The target is a bacterial helix-turn-helix transcriptional regulator.

Target sequence: MTDTVRDIFLAFVRVHILYHAAHERIFGAGMAEELGRHGYTLSPGTLYPLLHRLELEGLLVSESEVVGGKVRKYYVATDRGREVLAEIRPKLSELVGEALPHEPNAAARTKSSRTTRR

Starting nanobody, numbered sequentially rather than by an antibody scheme: QVQLQESGGGLVQAGGSLRLSCAASGRTDDIAVMGWFRQAPGKEREFVTAIIWGSGKTNYADSVKGRFTISRDNAKNTAYLQMNSLKPEDTAVYYCAGSDIAIGWSESYFSYWGQGTQVTVSS

The two are predicted to dock like this:
């Protein structure tokens, strides 16, 4: 995987993290599970530094809790994190308009297949 | 960085079995997925199977489904490929591959690779 491709998908991952942390407080393991439902599986060595960096930048805040005899961190978006998420939305909308086919007011169209299967 | 080393390749009769191992070393907390690709002479390298490191979820190419089984030992940072009911068409160099993020099964989504091990299935 090239650095550029990895950086693009990790940008999507950061947006998912902000979204979920804005709607609930979530464990690191719960964040990993949520990302997995969106098609992103991150190693611990990738996920936890991402969360830590977002916290250092003031976009997340963590709370510690003892669960089953272990200290675990919950993450919640800060007011600044929520502002950043709101600022991203119009840019995301513009990107979707360019990157994906536009199909306003219609049921999804059947795409013409270059590799027709039966 | 993660380094991968395959072992267990060799010559086997059609209908036989072989087990490959892939040992990971280095920054092993950077493993999200490990899997196997293979390349026969004159062909493009193709996906065989992969396992999501944390969950143990697996994916198999249709050509090997039911005959090959991937597993992992998280404590040893090792993935295994059990190959049963081997056919001459399975002859290839088998590459172990991994990534710190799993987003798909194309070889372009895998970041670190082993040197490869030869598997030869004779009639």
């Amino acid at each position: 995987m090239t650095d550029t491709v990895r950086d693009i998908f990790l940008a999507f991952v950061r947006v998912h993290i902000l979204y979920h942390a804005a709607h609930e407080r979530i464990f690191g393991a719960g964040m990993a599970e949520e990302l997995g439902r969106h098609g992103y599986t991150l190693s611990p060595g990738t996920l936890y530094p991402l969360l830590h960096r977002l916290e250092l930048e003031g976009l997340l805040v963590s709370e510690s809790e003892v669960v089953g005899g272990k200290v675990r961190k919950y993450y919640v978006a800060t007011d600044r994190g929520r502002e950043v998420l709101a600022e991203i939305r119009p840019k995301l909308s513009e990107l979707v308009g360019e990157a994906l086919p536009h199909e306003p007011n219609a049921a999804a169209r059947t795409k013409s297949s270059r590799t027709t299967r039966r | 960085q993660v380094q991968l080393q395959e072992s267990g390749g060799g010559l086997v009769q059609a209908g036989g079995s072989l087990r490959l191992s892939c040992a990971a070393s280095g920054r092993t907390d950077d493993i999200a997925v490990m899997g196997w690709f293979r390349q026969a002479p004159g062909k493009e390298r193709e996906f065989v199977t992969a396992i999501i490191w944390g969950s143990g979820k697996t994916n198999y190419a249709d050509s090997v489904k039911g005959r090959f089984t991937i597993s992992r030992d998280n404590a040893k940072n090792t993935a295994y490929l059990q190959m049963n009911s081997l056919k001459p068409e399975d002859t290839a160099v088998y590459y172990c591959a991994g990534s710190d993020i799993a987003i798909g099964w194309s070889e372009s989504y895998f970041s670190y690779w082993g040197q490869g091990t030869q598997v030869t299935v004779s009639s």

All structures and binding effects here are model predictions, not experimental findings.

Trial 1 made the replacement F110M in the nanobody's CDR3, which left predicted affinity about as it was. F110 had formed a backbone-to-backbone hydrogen bond with the target's M1, and methionine kept it. That bond needs no particular side chain, which probably made the aromatic ring dispensable. The starting design remained the running best.

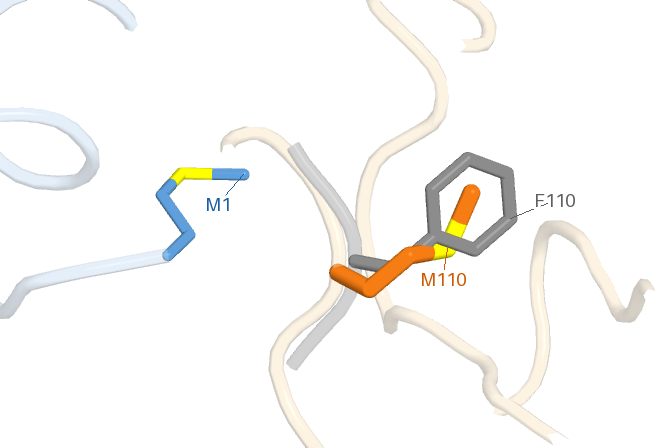
F110M beside target M1, with the old side chain in gray, the new one in orange and target residues in blue. These views use one predicted model apiece and draw its polar contacts as dashes; only those that persist from model to model count as bonds in the text.

Trial 2 tried S111D, also in CDR3, and modelled binding appeared unaffected. The serine had only grazed target M1, whereas aspartate hydrogen-bonded to its backbone. However, the nanobody's F110 lost its own bond to M1, so one contact may simply have replaced another. The replacement was not kept.

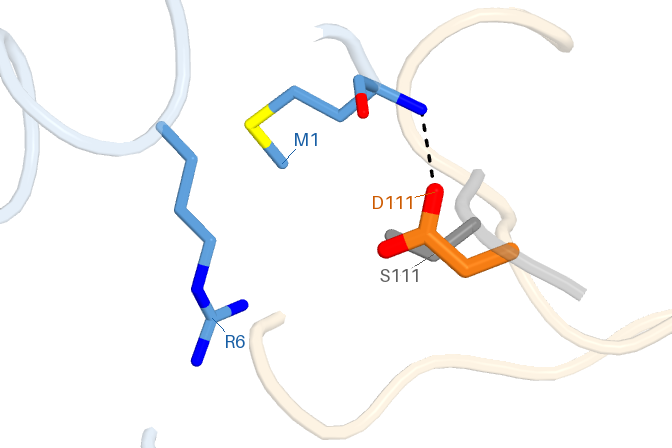
S111D with target M1 and R6.

In trial 3, the model estimated that A102S in CDR3 did not appreciably change binding. Alanine and serine both paired backbone to backbone with T41, in a strand of the target. The added hydroxyl found no partner on the target, and alanine stayed.

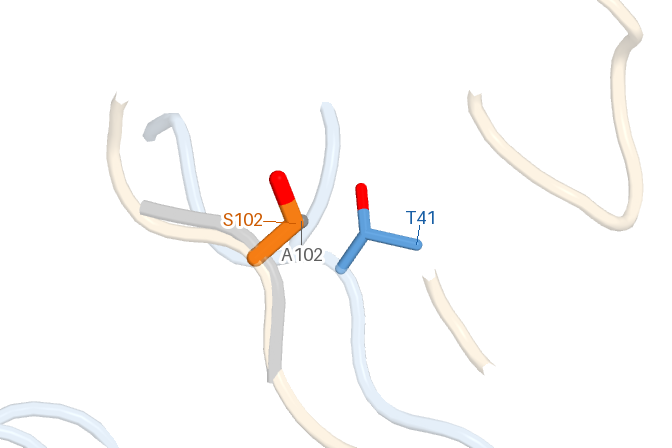
A102S next to target T41.

Trial 4 combined D29Y and A32Q in CDR1 with D100H in CDR3, and the predicted outcome was a large loss of binding. The model could not place this variant reliably, so only the old contacts can be described. The backbone of D29 had bonded to target S43 and G45, and A32 had rested against target T41, L42 and S43. D100 had formed a salt bridge with target R6 and hydrogen bonds with S43 and T46. Losing that charge pair or crowding the alanine's spot could each have hurt, but the trial could not separate them. The starting design stood.

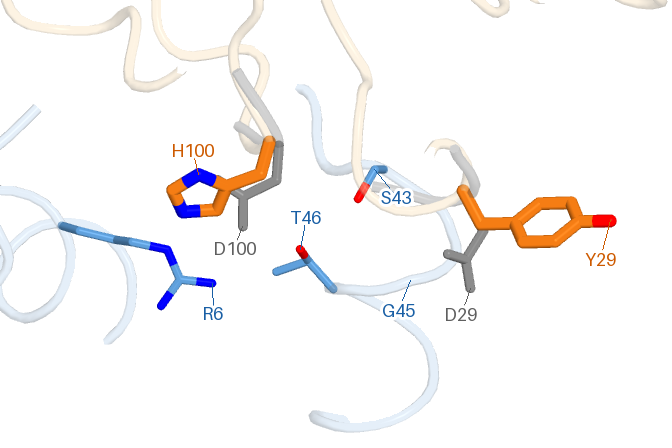
D100H and D29Y laid onto the earlier design's pose, with target R6, S43, G45 and T46.

Trial 5 brought together D29E, I52L in CDR2 and I101A in CDR3, and predicted affinity weakened. E29 kept the backbone bonds to target S43 and G45, and L52 brushed target T41 as lightly as isoleucine had. Position 101 changed more: isoleucine had packed against target M1 and L42, while alanine touched only F9. The nanobody's A102 gained packing on T41, and its Y109 traded M1 for target V5. Shrinking a hydrophobic side chain at 101 was the likeliest cost, though it was not tested alone. None of the three was kept.

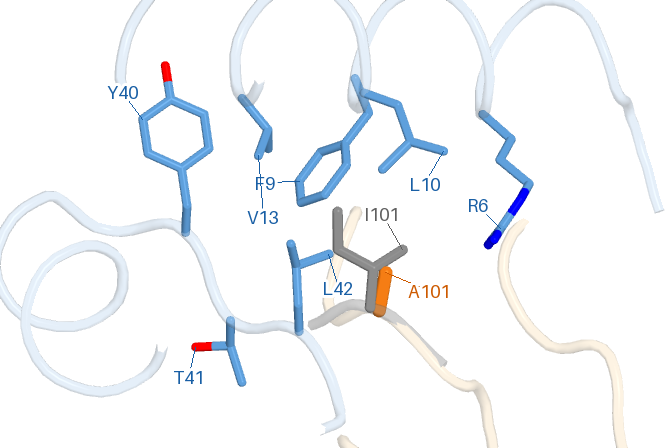
I101A among target R6, F9, L10, V13, Y40, T41 and L42.

With trial 6's D29N, I101F and G104N, the latter two in CDR3, modelled binding appeared greatly enhanced. Phenylalanine kept the isoleucine's contacts with target M1 and L42 and also reached R6, F9, L10 and V13 in a helix and Y40 in a strand. N29 preserved the existing backbone bonds, and neither glycine nor asparagine at 104 held a steady target contact.

Elsewhere in the nanobody, D100 added a backbone bond to target T46, while I103 and F110 lost their contacts with M1. A broad aromatic ring filling a mostly hydrophobic hollow was the most plausible explanation, although the result belonged to all three replacements. This became the running best.

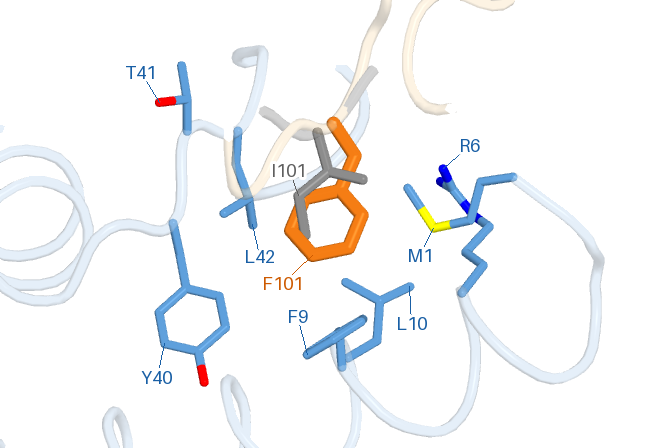
I101F among target M1, R6, F9, L10, Y40, T41 and L42.

Trial 7 added I52K in CDR2 with S99G and S111E in CDR3, and the model estimated that they boosted binding. Lysine lay against target T41, as isoleucine did in the running best, and position 99 had no stable target contact before or after. Glutamate at 111 hydrogen-bonded to the backbone of target M1, where serine had held nothing steadily. Meanwhile, the nanobody's F101 lost touch with target R6 and V13. The new bond may have helped, but a similar one from S111D had brought no predicted gain, so the cause stayed uncertain. All three were carried forward.

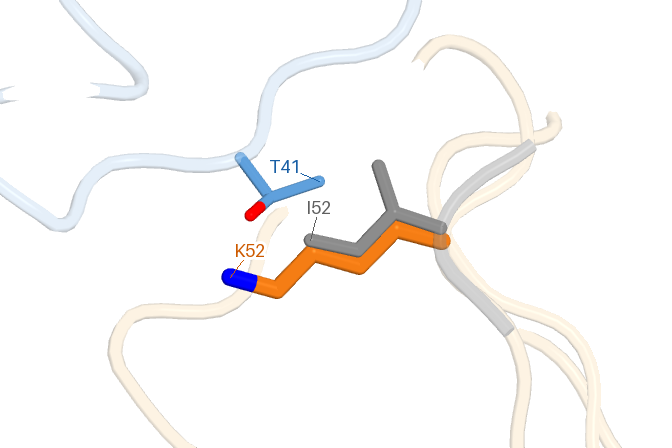
I52K beside target T41.

Trial 8 made the single CDR3 replacement Y109S, and the outcome was a predicted gain in binding. Tyrosine had packed against target M1, which serine hardly reached. The new contacts appeared elsewhere: the nanobody's K52 formed a hydrogen bond with target T41, and F101 recovered R6 and V13. Removing the bulky ring may have let the loops settle more favorably, outweighing the lost packing. This variant became the running best.

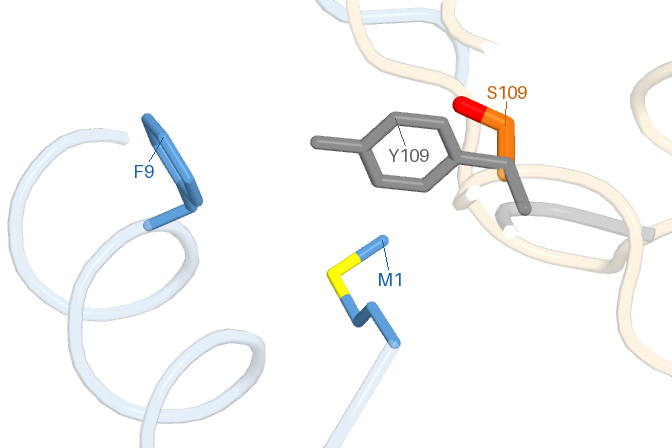
Y109S with target M1 and F9.

Trial 9 tested I31V in CDR1, which left predicted affinity essentially unchanged. Both side chains only skimmed target S43 and P44, so there was probably little to lose by trimming one carbon. Isoleucine was retained.

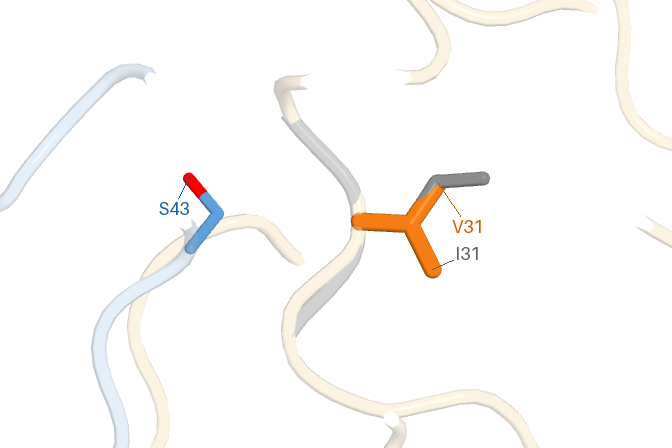
I31V near target S43.

In the presence of N29D in CDR1 and S108G and E111D in CDR3, the replacements of trial 10, modelled binding appeared unaffected. D29 kept the backbone bonds to target S43 and G45 and added packing on G45. In the running best, S108 both packed on target M1 and bonded to it backbone to backbone, and glycine kept only the bond. D111 reached the M1 backbone just as glutamate had. With these hydrogen bonds preserved, the small packing changes seemed to matter little, and the running best stayed.

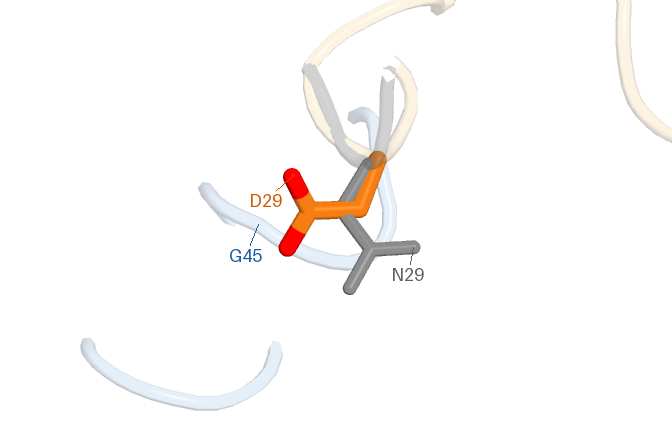
N29D beside target G45.

Trial 11 restored three starting residues through F101I, N104G and S109Y, and the model estimated that this sharply diminished binding. Isoleucine touched only target L10 and L42, far less than the ring had covered. N104, which by now formed a backbone-to-backbone bond with target G39, gave way to a glycine with no steady contact. Y109 packed on target M1 again, but the nanobody's I103 lost the M1 contact it had regained. The result was consistent with trials 6 and 8, without showing each reversal's share, and the variant was dropped.

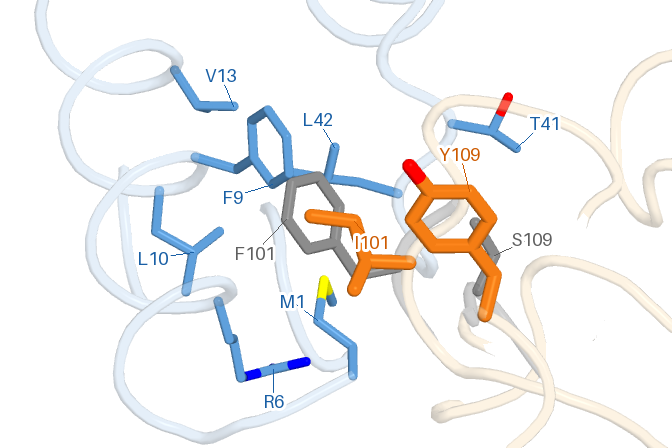
F101I and S109Y with target M1, R6, F9, L10, V13, T41 and L42.

The predicted outcome of trial 12, with N29G, S108D and S109P, was a loss of binding. Even glycine maintained position 29's backbone bonds to target S43 and G45. D108 kept the backbone bond to target M1 but not the packing, and P109 lost the serine's faint contact with it. The nanobody's hydrogen bonds from K52 to T41 and from E111 to M1 also disappeared. Proline restricts the backbone and may have reshaped CDR3, though the other replacements could have contributed. The running best was unchanged.

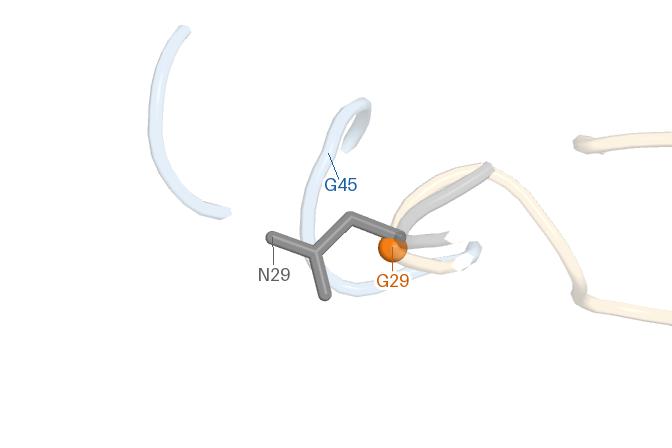
N29G next to target G45.

Trial 13 placed D100R, A102H and N104D in CDR3, and predicted affinity fell steeply. Arginine kept the backbone bonds to target S43 and T46, but lost the aspartate's side-chain bond to T46 and put a positive charge near target R6, where the salt bridge had been. H102 still paired with the backbone of target T41. D104 no longer held target G39, and the nanobody's E111 lost its bond to M1. Turning attraction into repulsion at R6 was the most evident liability, although it was not isolated. The set was discarded.

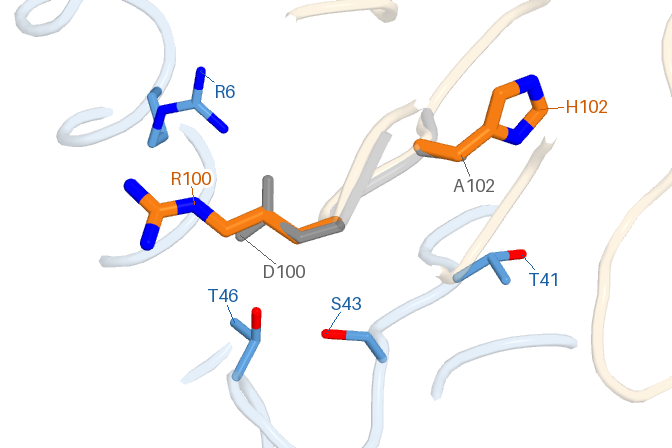
D100R and A102H with target R6, T41, S43 and T46.

With I31V, N104P and S108L in trial 14, modelled binding appeared greatly diminished. No dependable pose emerged, leaving the new contacts unknown. I31V alone had been neutral, which pointed toward the CDR3 replacements. Proline lacks a backbone NH and could have disrupted the pairing of position 104 with target G39, while leucine may have been too bulky where S108 had met target M1. Nothing was carried forward.

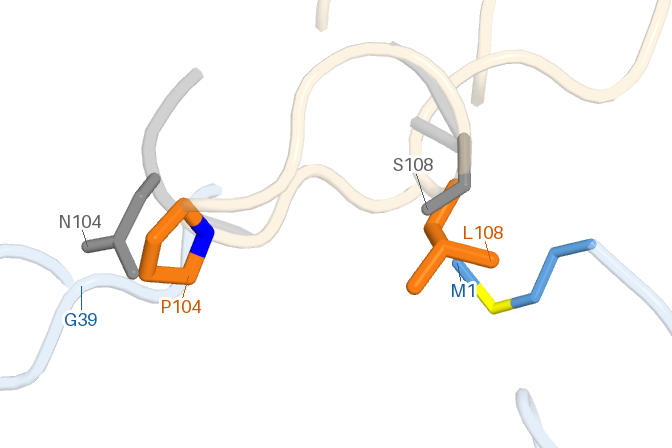
S108L and N104P with target M1 and G39.

For trial 15, the model estimated that I31V, A32G and N104R diminished binding. V31 again only skimmed target S43 and P44, and R104 kept the backbone bond to target G39 while adding packing there. Glycine at 32 merely brushed target T41 and S43, where alanine had packed against both and against L42. The nanobody's K52 also lost its bond to T41. Removing the alanine's well-fitted methyl group was a reasonable suspect, and the running best remained.

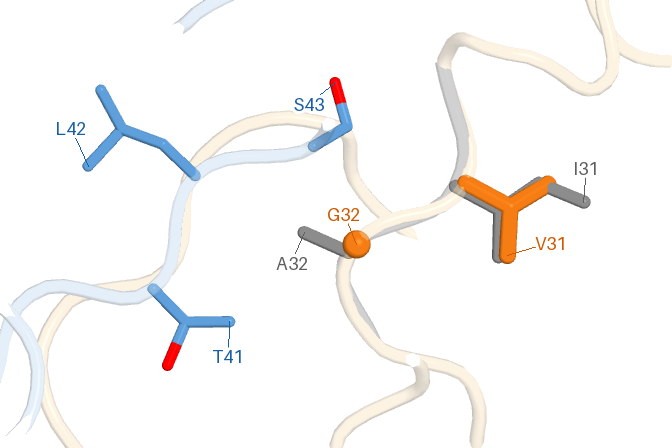
A32G and I31V beside target T41, L42 and S43.

Trial 16 tried S109T alone, and the outcome was a predicted loss of binding. Threonine grazed target M1 much as serine had, so the local contacts did not explain the drop. The nanobody's K52 lost its hydrogen bond to target T41, hinting that the extra methyl group acted indirectly through loop positioning. Serine stayed.

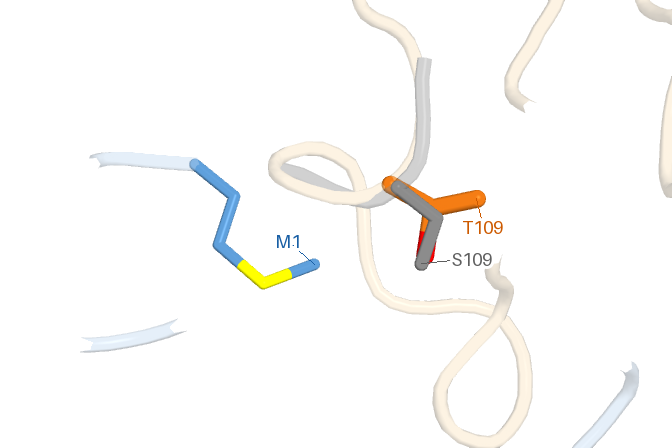
S109T near target M1.

Trial 17 combined A32I, F101M and S108N, and predicted affinity weakened greatly. The model found no convincing placement for this variant. Isoleucine may have crowded the spot where A32 met target T41, L42 and S43, and flexible methionine may have filled the hollow less well than the F101 ring. Asparagine also enlarged position 108 beside target M1. These possibilities could not be told apart, and the variant was set aside.

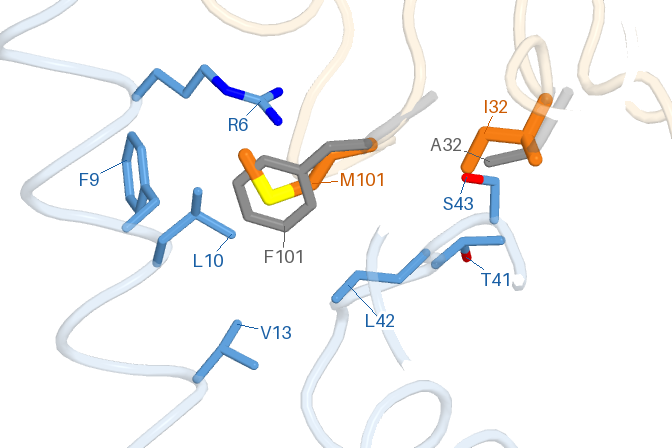
F101M and A32I with target R6, F9, L10, V13, T41, L42 and S43.

The overall best was the design from trial 8, carrying D29N, I52K, S99G, I101F, G104N, Y109S and S111E. It had a confidently modelled interface and was predicted to bind far better than the starting nanobody.

Final sequence: QVQLQESGGGLVQAGGSLRLSCAASGRTNDIAVMGWFRQAPGKEREFVTAIKWGSGKTNYADSVKGRFTISRDNAKNTAYLQMNSLKPEDTAVYYCAGGDFAINWSESSFEYWGQGTQVTVSS

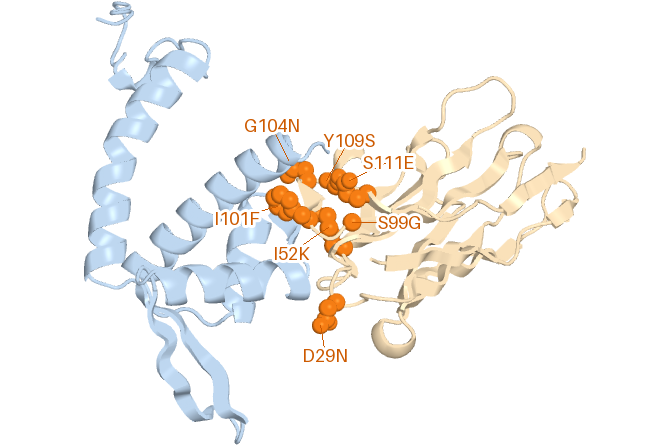
The whole final complex, with the target in pale blue, the nanobody in pale orange and side chains that differ from the start as orange spheres.

Against this target, the predictions favor an interface carried mainly by CDR3. They favor phenylalanine at nanobody position 101, between the target's helix residues R6, F9, L10 and V13 and its strand residues Y40 and L42, with hydrophobic I103 packing alongside. They also favor aspartate at 100, to pair with target R6 and hydrogen-bond to T46, and a small alanine at 32 against target T41 to S43. The evidence for these choices comes from contacts and combined replacements, whereas serine at 109 beat both tyrosine and threonine in direct comparisons.

Nanobody positions 29, 102, 104 and 108 work largely through backbone bonds, to target S43 and G45, T41, G39 and M1 respectively, so they appear to need side chains that leave the loop geometry intact. Lysine at 52 and an acidic residue at 111 can add hydrogen bonds to target T41 and M1. The predictions argue against positive charge at 100, smaller non-aromatic residues at 101, glycine or bulky residues at 32, larger side chains at 108 or 109, and proline at 104 or 109, though most of these were tested only in combination.